# Binding a mixed-charge helical surface on a DUF302 domain-containing protein

Some protein surfaces offer a binder one dominant feature, such as a greasy pocket or a strongly charged face. The site considered here offers neither. Acidic, basic and oily side chains lie close together on helices, with polar loops beside them. A binder must therefore match charge with opposite charge in one place and cover nonpolar surface a few ångströms away, without setting a side chain against the wrong neighbour. The target is a bacterial DUF302 domain-containing protein, and the binder is a minibinder of 76 residues. All the structures and binding outcomes described below come from computation; none has been measured.

Target sequence: MIQDESTLVHREYVSDRPFEAVVEDFEAVVGTLEDPSLQEALTASGDEAGFEARIRAAEGPSGFMKFFVADHGAWLARVGQKARARMYVIGNPLIARTMLRHDVAMGLHVPVRVLIHEHRDGKCHLGYDVPSSLMARLGNEELLVAARKLDDKLAMLAEQVTGDSARG

Starting binder sequence: HLTPEERRRREYRRFFREFRRRARERRGLEGLSAAEEFRFLRAARDGDEEAREILREFFPDQEDFYNEFFDFFFDD

Predicted structure:
């Protein structure tokens, strides 16, 4: 067993827009895997050019696809808790391969997780752990150069959807 | 002091704010959603001439900058 400790950078974007509006805009800019034809396109056998074409057809306007959603609010309601929280798993294999080619161990950290929730402060929050901070433990500078590009793509997505900016 | 990464993010935020401001002032572009903004910018990156002409109108003499933005955000 090997155990490492490292510093994680977490980002929260705070929106004056209601939860439903932020979720609607977020889902409009990402693609989805809930459509069976998209899932078939991603798993279909074929050559590299065919794979890339299917990914490009499935990605949303932001260049991200939604692989999974955990609607925590929906199931918490069944046990009497009123909460609005959705955890999304998003990514793009074409983006991920720019990092995986340097070290496949970063594959633990993609696709990325994004949480949209109503915070106790009364506002909608969009949060995620910064990809390059999660990957820094691998000690690969070429990987980190590519990962910082993903950091900026996520920041842009979050800012556009929430109307907020990361504090510098 | 800003890291190069933080400086780049600030430049891209400034670009988006100015794009939205000019779009609100131009007939036919008022009130773009986040999805419509991404679609417009992706179309311009992909060579849509109408979208590129609008960007040249909004950002004269800045074609190198927004082409670098497209390469950064929409290329792998």
């Amino acid at each position: 067993m090997i155990q490492d400790e490292s510093t994680l950078v977490h980002r929260e974007y705070v929106s004056d827009r209601p939860f439903e509006a932020v979720v609607e805009d977020f889902e409009a800019v990402v693609g989805t895997l809930e459509d069976p034809s998209l899932q078939e396109a991603l798993t279909a056998s074929g050559d590299e050019a065919g794979f890339e074409a299917r990914i490009r057809a499935a990605e949303g306007p932001s260049g991200f696809m939604k692989f999974f959603v955990a609607d925590h609010g929906a199931w918490l309601a069944r046990v009497g808790q009123k909460a609005r929280a959705r955890m999304y798993v998003i990514g793009n294999p074409l983006i991920a391969r720019t990092m995986l080619r340097h070290d496949v161990a970063m594959g633990l950290h993609v696709p990325v997780r994004v949480l949209i929730h109503e915070h106790r402060d009364g506002k909608c929050h969009l949060g995620y752990d910064v990809p390059s901070s999660l990957m820094a433990r691998l000690g690969n500078e070429e990987l980190l150069v590519a990962a910082r590009k993903l950091d900026d793509k996520l920041a842009m997505l979050a800012e556009q959807v929430t109307g907020d900016s990361a504090r510098g | 002091h800003l890291t190069p990464e933080e400086r780049r993010r600030r430049e891209y935020r400034r670009f988006f704010r100015e794009f939205r401001r000019r779009a609100r002032e131009r007939r036919g572009l008022e009130g773009l959603s986040a999805a419509e903004e991404f679609r417009f910018l992706r179309a311009a990156r992909d060579g849509d001439e109408e979208a590129r002409e609008i960007l040249r109108e909004f950002f004269p003499d800045q074609e190198d900058f927004y082409n670098e933005f497209f390469d950064f955000f929409f290329d792998d």

The starting binder meets the target mainly through its helices 1, 2 and 4. In the model, helix 1 lies near target residues Asp152, Met156 and Gln160, helix 2 reaches target residues Ala28, Glu59 and Pro61, and helix 4 covers target residues Lys149, Lys153 and Met156. Each mutant below carries one mutation, made in the best design so far.

## Glu36Ser

Glu36 sits on helix 2 of the binder and makes no lasting contact with the target. The mutation replaces a charged side chain with a small polar one.

The short version for Glu36Ser: likely no change in binding. The starting design is kept. Ser36 makes no lasting contact either, and the small shifts at neighbouring binder residues bring no predicted gain. The position probably lies too far from the target for its charge to matter much.

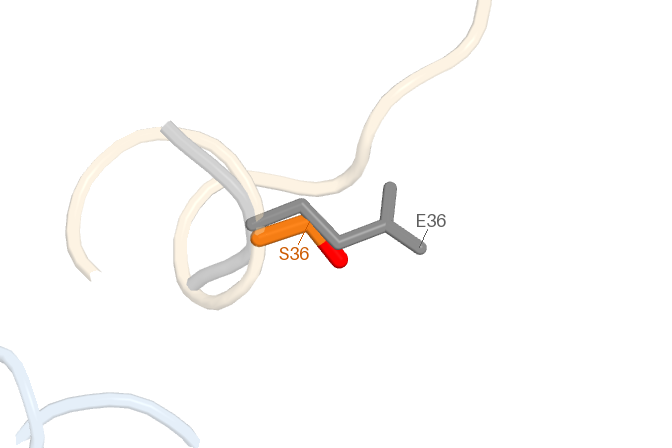
Close-up of Glu36Ser, with the old side chain in gray and the new one in orange; no target residue, which would be blue, is close enough to be drawn. The close-ups each come from a single predicted structure, whose polar contacts are dashed; the description keeps to bonds found in a majority of the models.

## Arg9Met

Arg9, on helix 1, packs against target Asp152 and forms a salt bridge with it. Methionine keeps a long side chain but gives up the charge.

The Arg9Met variant's affinity probably rises above that of the best design so far, and Met9 is carried forward. Met9 still packs on target Asp152, though the salt bridge is gone. Elsewhere, binder Phe72 now packs on target Lys153 and Met156, and binder Arg20 hydrogen-bonds to the backbone of target Gln160. These new contacts may outweigh the lost ion pair, but the contacts at position 9 alone do not explain the gain.

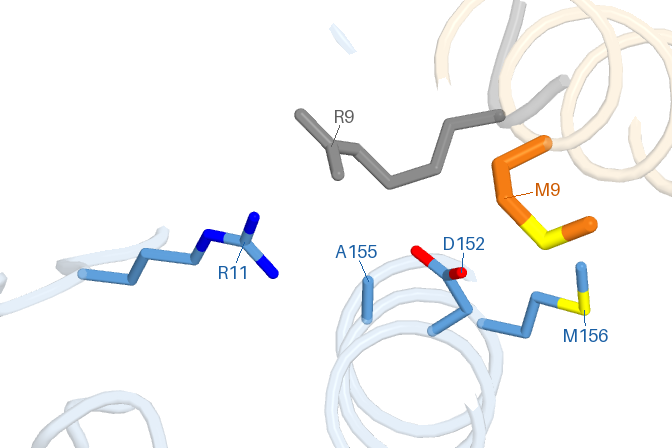
Close-up of Arg9Met, with target residues Arg11, Asp152, Ala155 and Met156.

## Phe73Lys

Phe73, on helix 4, packs its ring on target Lys153 and Met156, while its backbone hydrogen-bonds to target Lys153. The mutation puts a positively charged side chain in place of the ring.

For the Phe73Lys variant, we'd expect binding to be much weaker than that of the best design so far, so Phe73 stays. The model finds no placement for this mutant that can be trusted, and so no new contacts can be described. A likely reason is charge: Lys73 would bring a second positive group close to target Lys153.

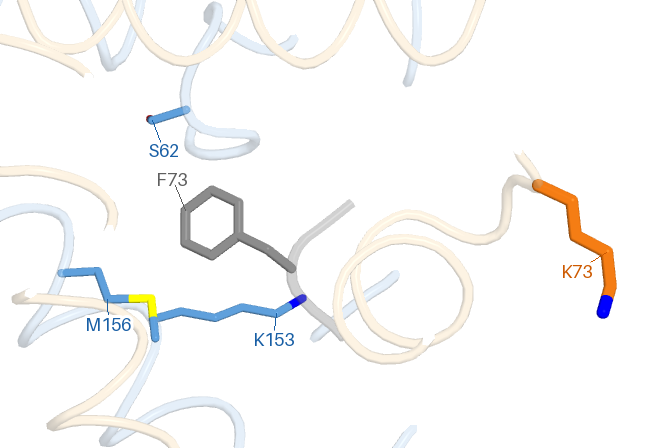
Close-up of Phe73Lys, the variant laid onto the earlier design's pose, with target residues Ser62, Lys153 and Met156.

## Asp76Glu

Asp76 is the binder's last residue, in a loop after helix 4. It forms salt bridges with target Arg56 and Lys153 and packs on target Leu94. Glutamate carries the same charge on a side chain one carbon longer.

The short version for Asp76Glu: likely no change in binding. Asp76 is retained. Glu76 makes only fleeting contact with target Arg56, Ile95, Thr98 and Lys153. The preserved negative charge, still near two basic target residues, may be why the looser contacts carry no clear predicted cost.

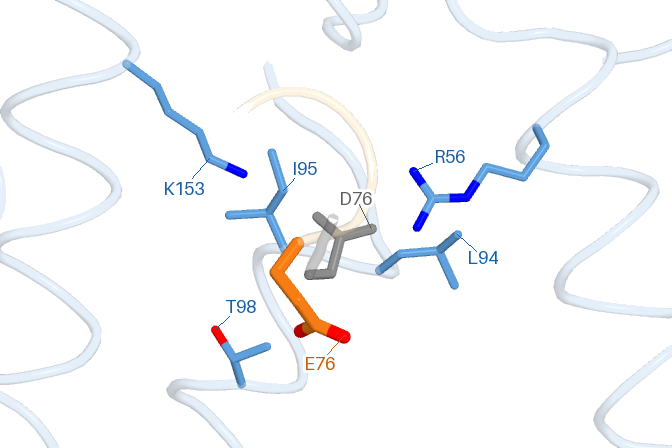
Close-up of Asp76Glu, with target residues Arg56, Leu94, Ile95, Thr98 and Lys153.

## Glu37Arg

Glu37, on helix 2, only grazes target Gln160 in the best design so far. The mutation reverses its charge and lengthens the side chain.

The Glu37Arg variant's affinity probably rises above that of the best design so far, and Arg37 joins Met9 in the design carried forward. Arg37 hydrogen-bonds to both the side chain and the backbone of target Gln160. Some helix 1 contacts disappear, including a salt bridge between binder Arg17 and target Glu159. The likeliest reason for the gain is that the longer, hydrogen-bonding arginine turns a marginal contact into a firm one.

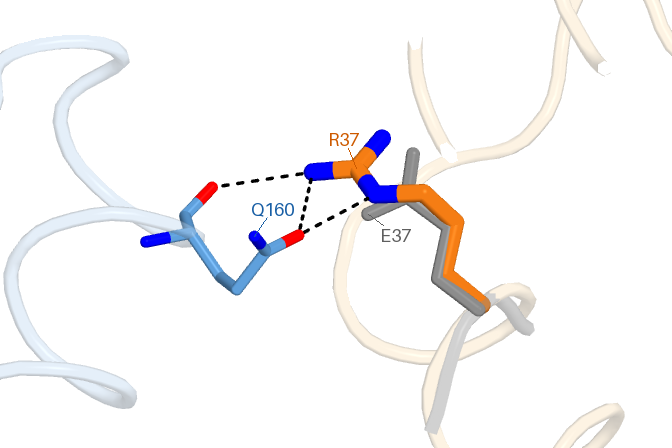
Close-up of Glu37Arg, with target residue Gln160.

## Arg42Asn

Arg42, on helix 2, forms a salt bridge with target Glu59 and packs on target Pro61. Asparagine is polar but shorter and uncharged.

For the Arg42Asn variant, we'd expect binding to be much weaker than that of the best design so far, and Arg42 stays. No dependable pose emerges from the model, so the new side chain's contacts are unknown. Asparagine cannot form the ion pair with target Glu59, which probably accounts for at least part of the loss.

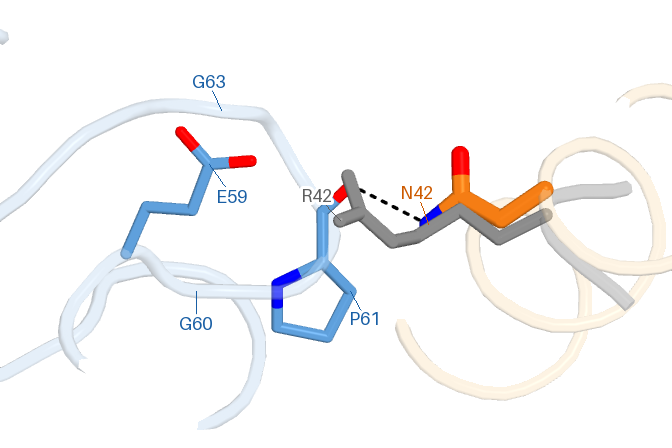
Close-up of Arg42Asn, with target residues Glu59, Gly60, Pro61 and Gly63.

## Ala35Leu

Ala35, on helix 2, packs on target Ala28. Leucine adds nonpolar bulk at the same spot.

The short version for Ala35Leu: likely worse binding. Ala35 is kept. Leu35 actually touches more of the target, packing on Val29 and Pro61 as well as Ala28. Meanwhile, binder Asp76 loses its salt bridge with target Lys153 and its packing on target Ile95. The extra bulk may shift the binder enough to cost contacts at the far end, though this remains a guess.

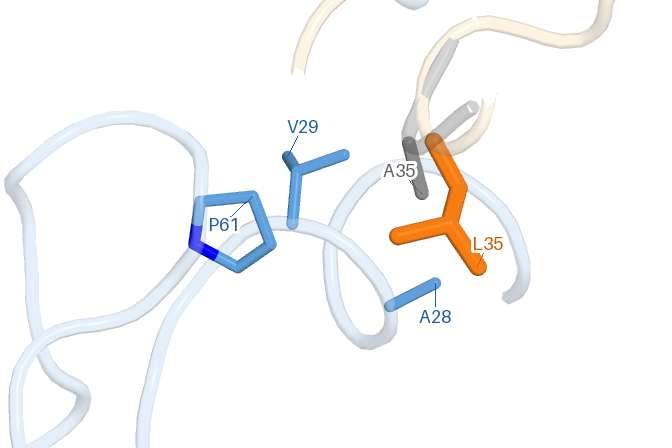
Close-up of Ala35Leu, with target residues Ala28, Val29 and Pro61.

## Arg42Leu

Arg42 still pairs with target Glu59 and packs on target Pro61. Here the replacement is nonpolar, which might suit the proline but offers nothing to the glutamate.

The Arg42Leu variant's affinity probably sinks far below that of the best design so far, and Arg42 remains. Again the model gives no reliable pose. As with asparagine, the missing positive charge opposite target Glu59 is the plainest explanation.

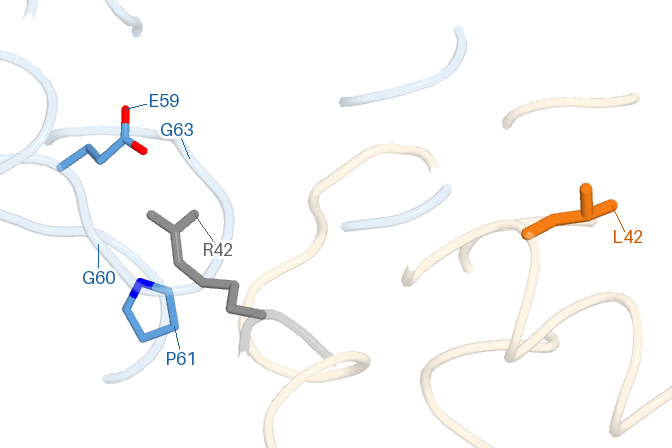
Close-up of Arg42Leu, the variant laid onto the earlier design's pose, with target residues Glu59, Gly60, Pro61 and Gly63.

## Phe16Glu

Phe16, on helix 1, packs on target Met156 and Gln160. The mutation exchanges a nonpolar ring for a negative charge.

For the Phe16Glu variant, we'd expect binding to be weaker than that of the best design so far, so Phe16 stays. Glu16 packs on target Gln160 and hydrogen-bonds to it, but no longer covers target Met156. A charged group is a poor match for that nonpolar side chain, and the new hydrogen bond apparently does not make up the difference.

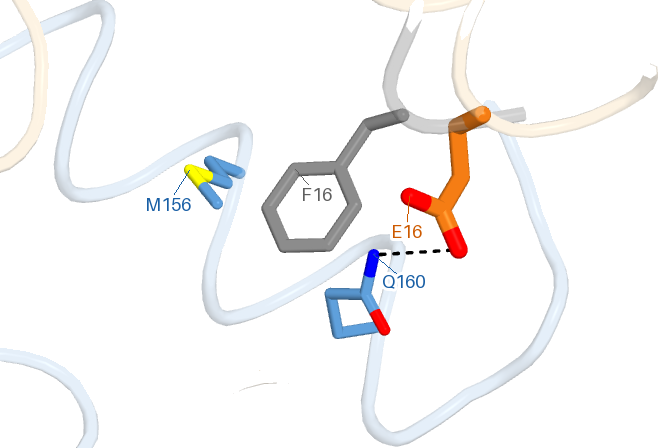
Close-up of Phe16Glu, with target residues Met156 and Gln160.

## Phe38Leu

Phe38, on helix 2, packs on target Val29, Pro61, Ser62 and Gln160. Leucine is smaller and lacks the ring, but is still nonpolar.

The short version for Phe38Leu: likely no change in binding. Phe38 is retained. Leu38 keeps its packing on target Val29, Pro61 and Ser62 and gives up only Gln160. The nonpolar character that both side chains share is probably what this spot mainly uses.

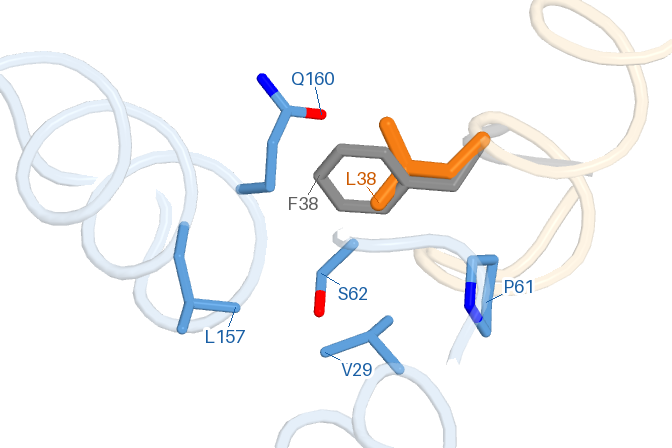
Close-up of Phe38Leu, with target residues Val29, Pro61, Ser62, Leu157 and Gln160.

## Tyr12Lys

Tyr12, on helix 1, makes only slight contact with target Met156. The mutation trades an aromatic ring for a flexible, positively charged chain.

The Tyr12Lys variant's affinity probably sinks far below that of the best design so far, and Tyr12 is kept. The model offers no trustworthy pose. So slight a contact does not explain so large a predicted loss; the tyrosine may matter more to the binder's own structure than to the interface.

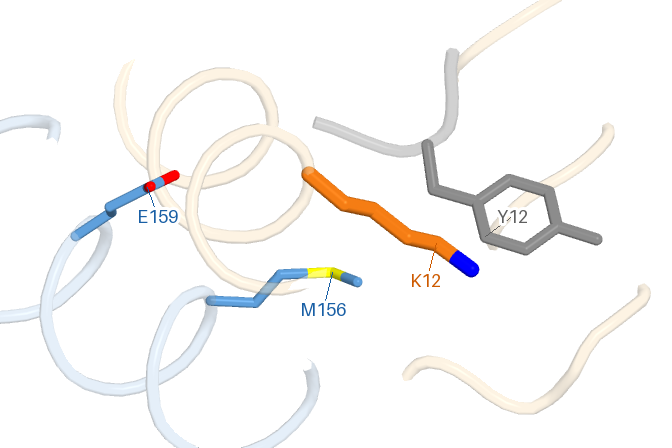
Close-up of Tyr12Lys, the variant laid onto the earlier design's pose, with target residues Met156 and Glu159.

## Arg13Met

Arg13, on helix 1, packs on target Glu159 and forms a salt bridge with it. Methionine removes the charge but can still cover nonpolar surface.

For the Arg13Met variant, we'd expect binding to be on par with that of the best design so far, and Arg13 stays. Met13 packs on target Ala155, Met156 and Glu159, while nearby binder Arg17 takes up a salt bridge with target Glu159. That substitution of one arginine for another probably softens the loss.

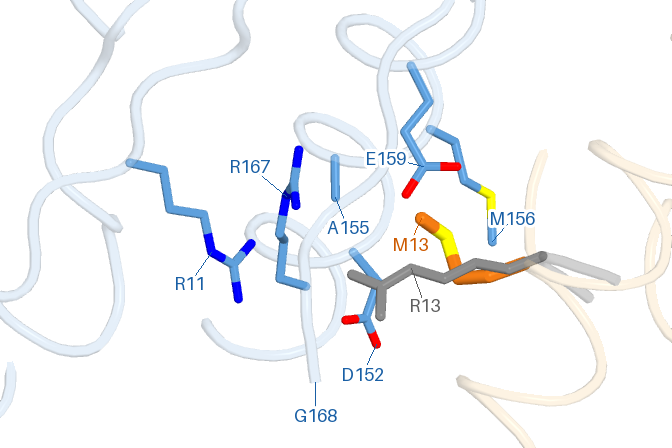
Close-up of Arg13Met, with target residues Arg11, Asp152, Ala155, Met156, Glu159, Arg167 and Gly168.

## Phe73Leu

Position 73 comes up again, with the ring of Phe73 still packed on target Lys153 and Met156 and its backbone hydrogen-bonded to target Lys153. This time the replacement is nonpolar and smaller.

The short version for Phe73Leu: likely better binding. Leu73 is carried forward with Met9 and Arg37. The backbone hydrogen bond to target Lys153 survives, though the side-chain packing does not. The backbone of binder Phe72 now also hydrogen-bonds to target Lys153. Leucine avoids the like charge that lysine would bring, and its smaller size may let helix 4 settle more favourably.

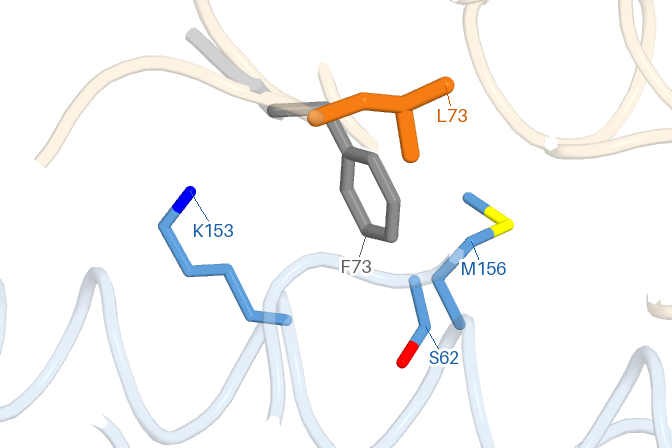
Close-up of Phe73Leu, with target residues Ser62, Lys153 and Met156.

## Arg42Asn, with Leu73 in place

In the updated design, Arg42 keeps its salt bridge with target Glu59, and its side chain now hydrogen-bonds to the backbone of target Pro61. The same asparagine mutation is made in this new setting.

The Arg42Asn variant's affinity probably sinks far below that of the best design so far, so Arg42 stays. Once more, no pose is clear enough to read contacts from. The loss of positive charge opposite target Glu59 remains the likely cause.

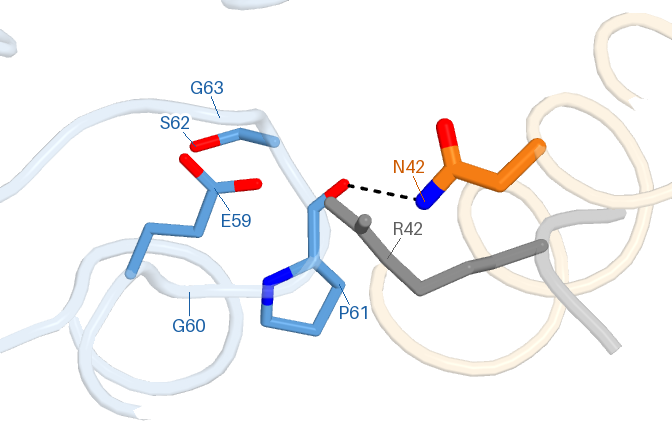
Close-up of Arg42Asn in the Leu73 design, with target residues Glu59, Gly60, Pro61, Ser62 and Gly63.

## Arg42Leu, with Leu73 in place

The leucine mutation also returns, against the same salt bridge to target Glu59 and hydrogen bond to the backbone of target Pro61.

For the Arg42Leu variant, we'd expect binding to be much weaker than that of the best design so far, and Arg42 is kept. Leu42 does no more than brush target Pro61. A nonpolar side chain can replace neither the ion pair nor the hydrogen bond.

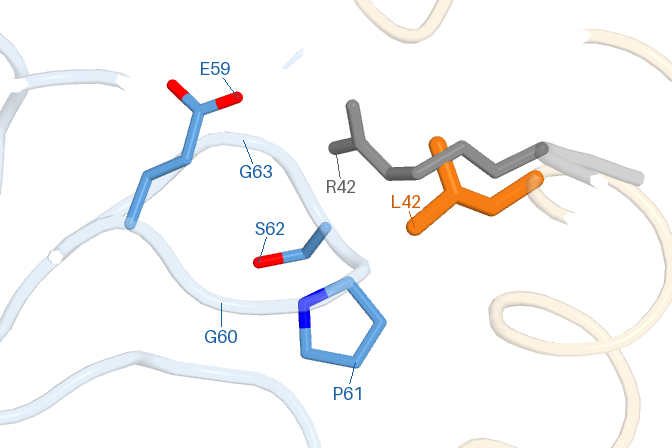
Close-up of Arg42Leu in the Leu73 design, with target residues Glu59, Gly60, Pro61, Ser62 and Gly63.

## Phe70Leu

Phe70 lies on helix 4 but makes no lasting contact with the target. Leucine keeps the position nonpolar while removing the ring.

The short version for Phe70Leu: likely better binding. Leu70 is carried forward. It does not touch the target steadily either, so any benefit must be indirect. On helix 1, binder Arg13 gains a salt bridge with target Asp152 and packing on target Met156, and binder Arg17 gains a salt bridge with target Glu159. How a change on helix 4 leads to these is not evident from the contacts.

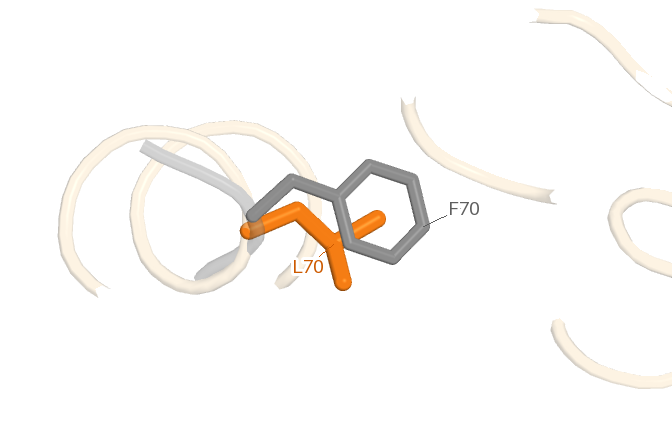
Close-up of Phe70Leu; no target residue is close enough to be drawn.

## The best design overall

The best design overall is this last mutant, which combines Arg9Met, Glu37Arg, Phe73Leu and Phe70Leu. It is predicted to bind much more strongly than the starting design.

Final binder sequence: HLTPEERRMREYRRFFREFRRRARERRGLEGLSAAERFRFLRAARDGDEEAREILREFFPDQEDFYNEFLDFLFDD

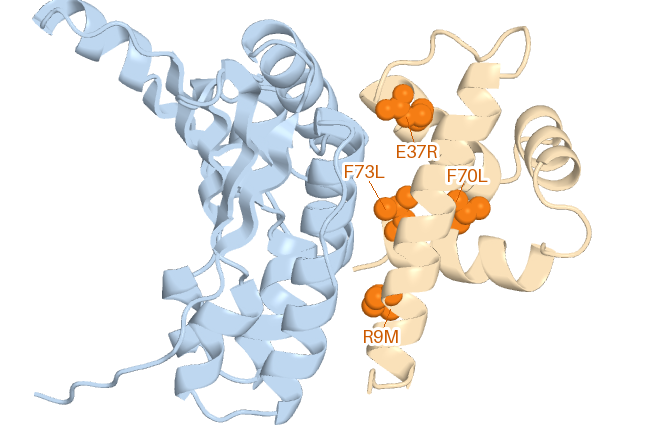
The whole final complex, with the target in pale blue, the binder in pale orange, and the side chains that differ from the start shown as orange spheres.

## What this target wants from a binder

The predictions most firmly favor a positive charge facing target Glu59. Arg42 supplies it, and neither a polar nor a nonpolar uncharged replacement is tolerated in either of the two settings examined. Arginine at position 37 is also favored, where it can hydrogen-bond to target Gln160.

Around target Met156, the predictions favor nonpolar cover. Phe16 provides it, and glutamate there is expected to weaken binding. Position 38 accepts phenylalanine or leucine about equally. Near target Lys153, leucine at position 73 is favored over phenylalanine, and lysine is strongly disfavored, so a positive charge is best avoided there. An acidic residue at position 76, close to target Arg56 and Lys153, works as aspartate or glutamate.

Size and charge still need care. Alanine is favored over leucine at position 35, even though leucine touches more of the target. Along helix 1, an ion pair is not always worth keeping: methionine is favored over arginine at position 9 and is about equal to it at position 13. Position 36 appears indifferent to the one change made there.

Finally, contact with the target is an incomplete guide. Tyr12 barely meets the target, yet its replacement by lysine is predicted to be very costly, while leucine at position 70 helps without touching the target at all. The predictions favor treating such supporting positions as carefully as the interface itself.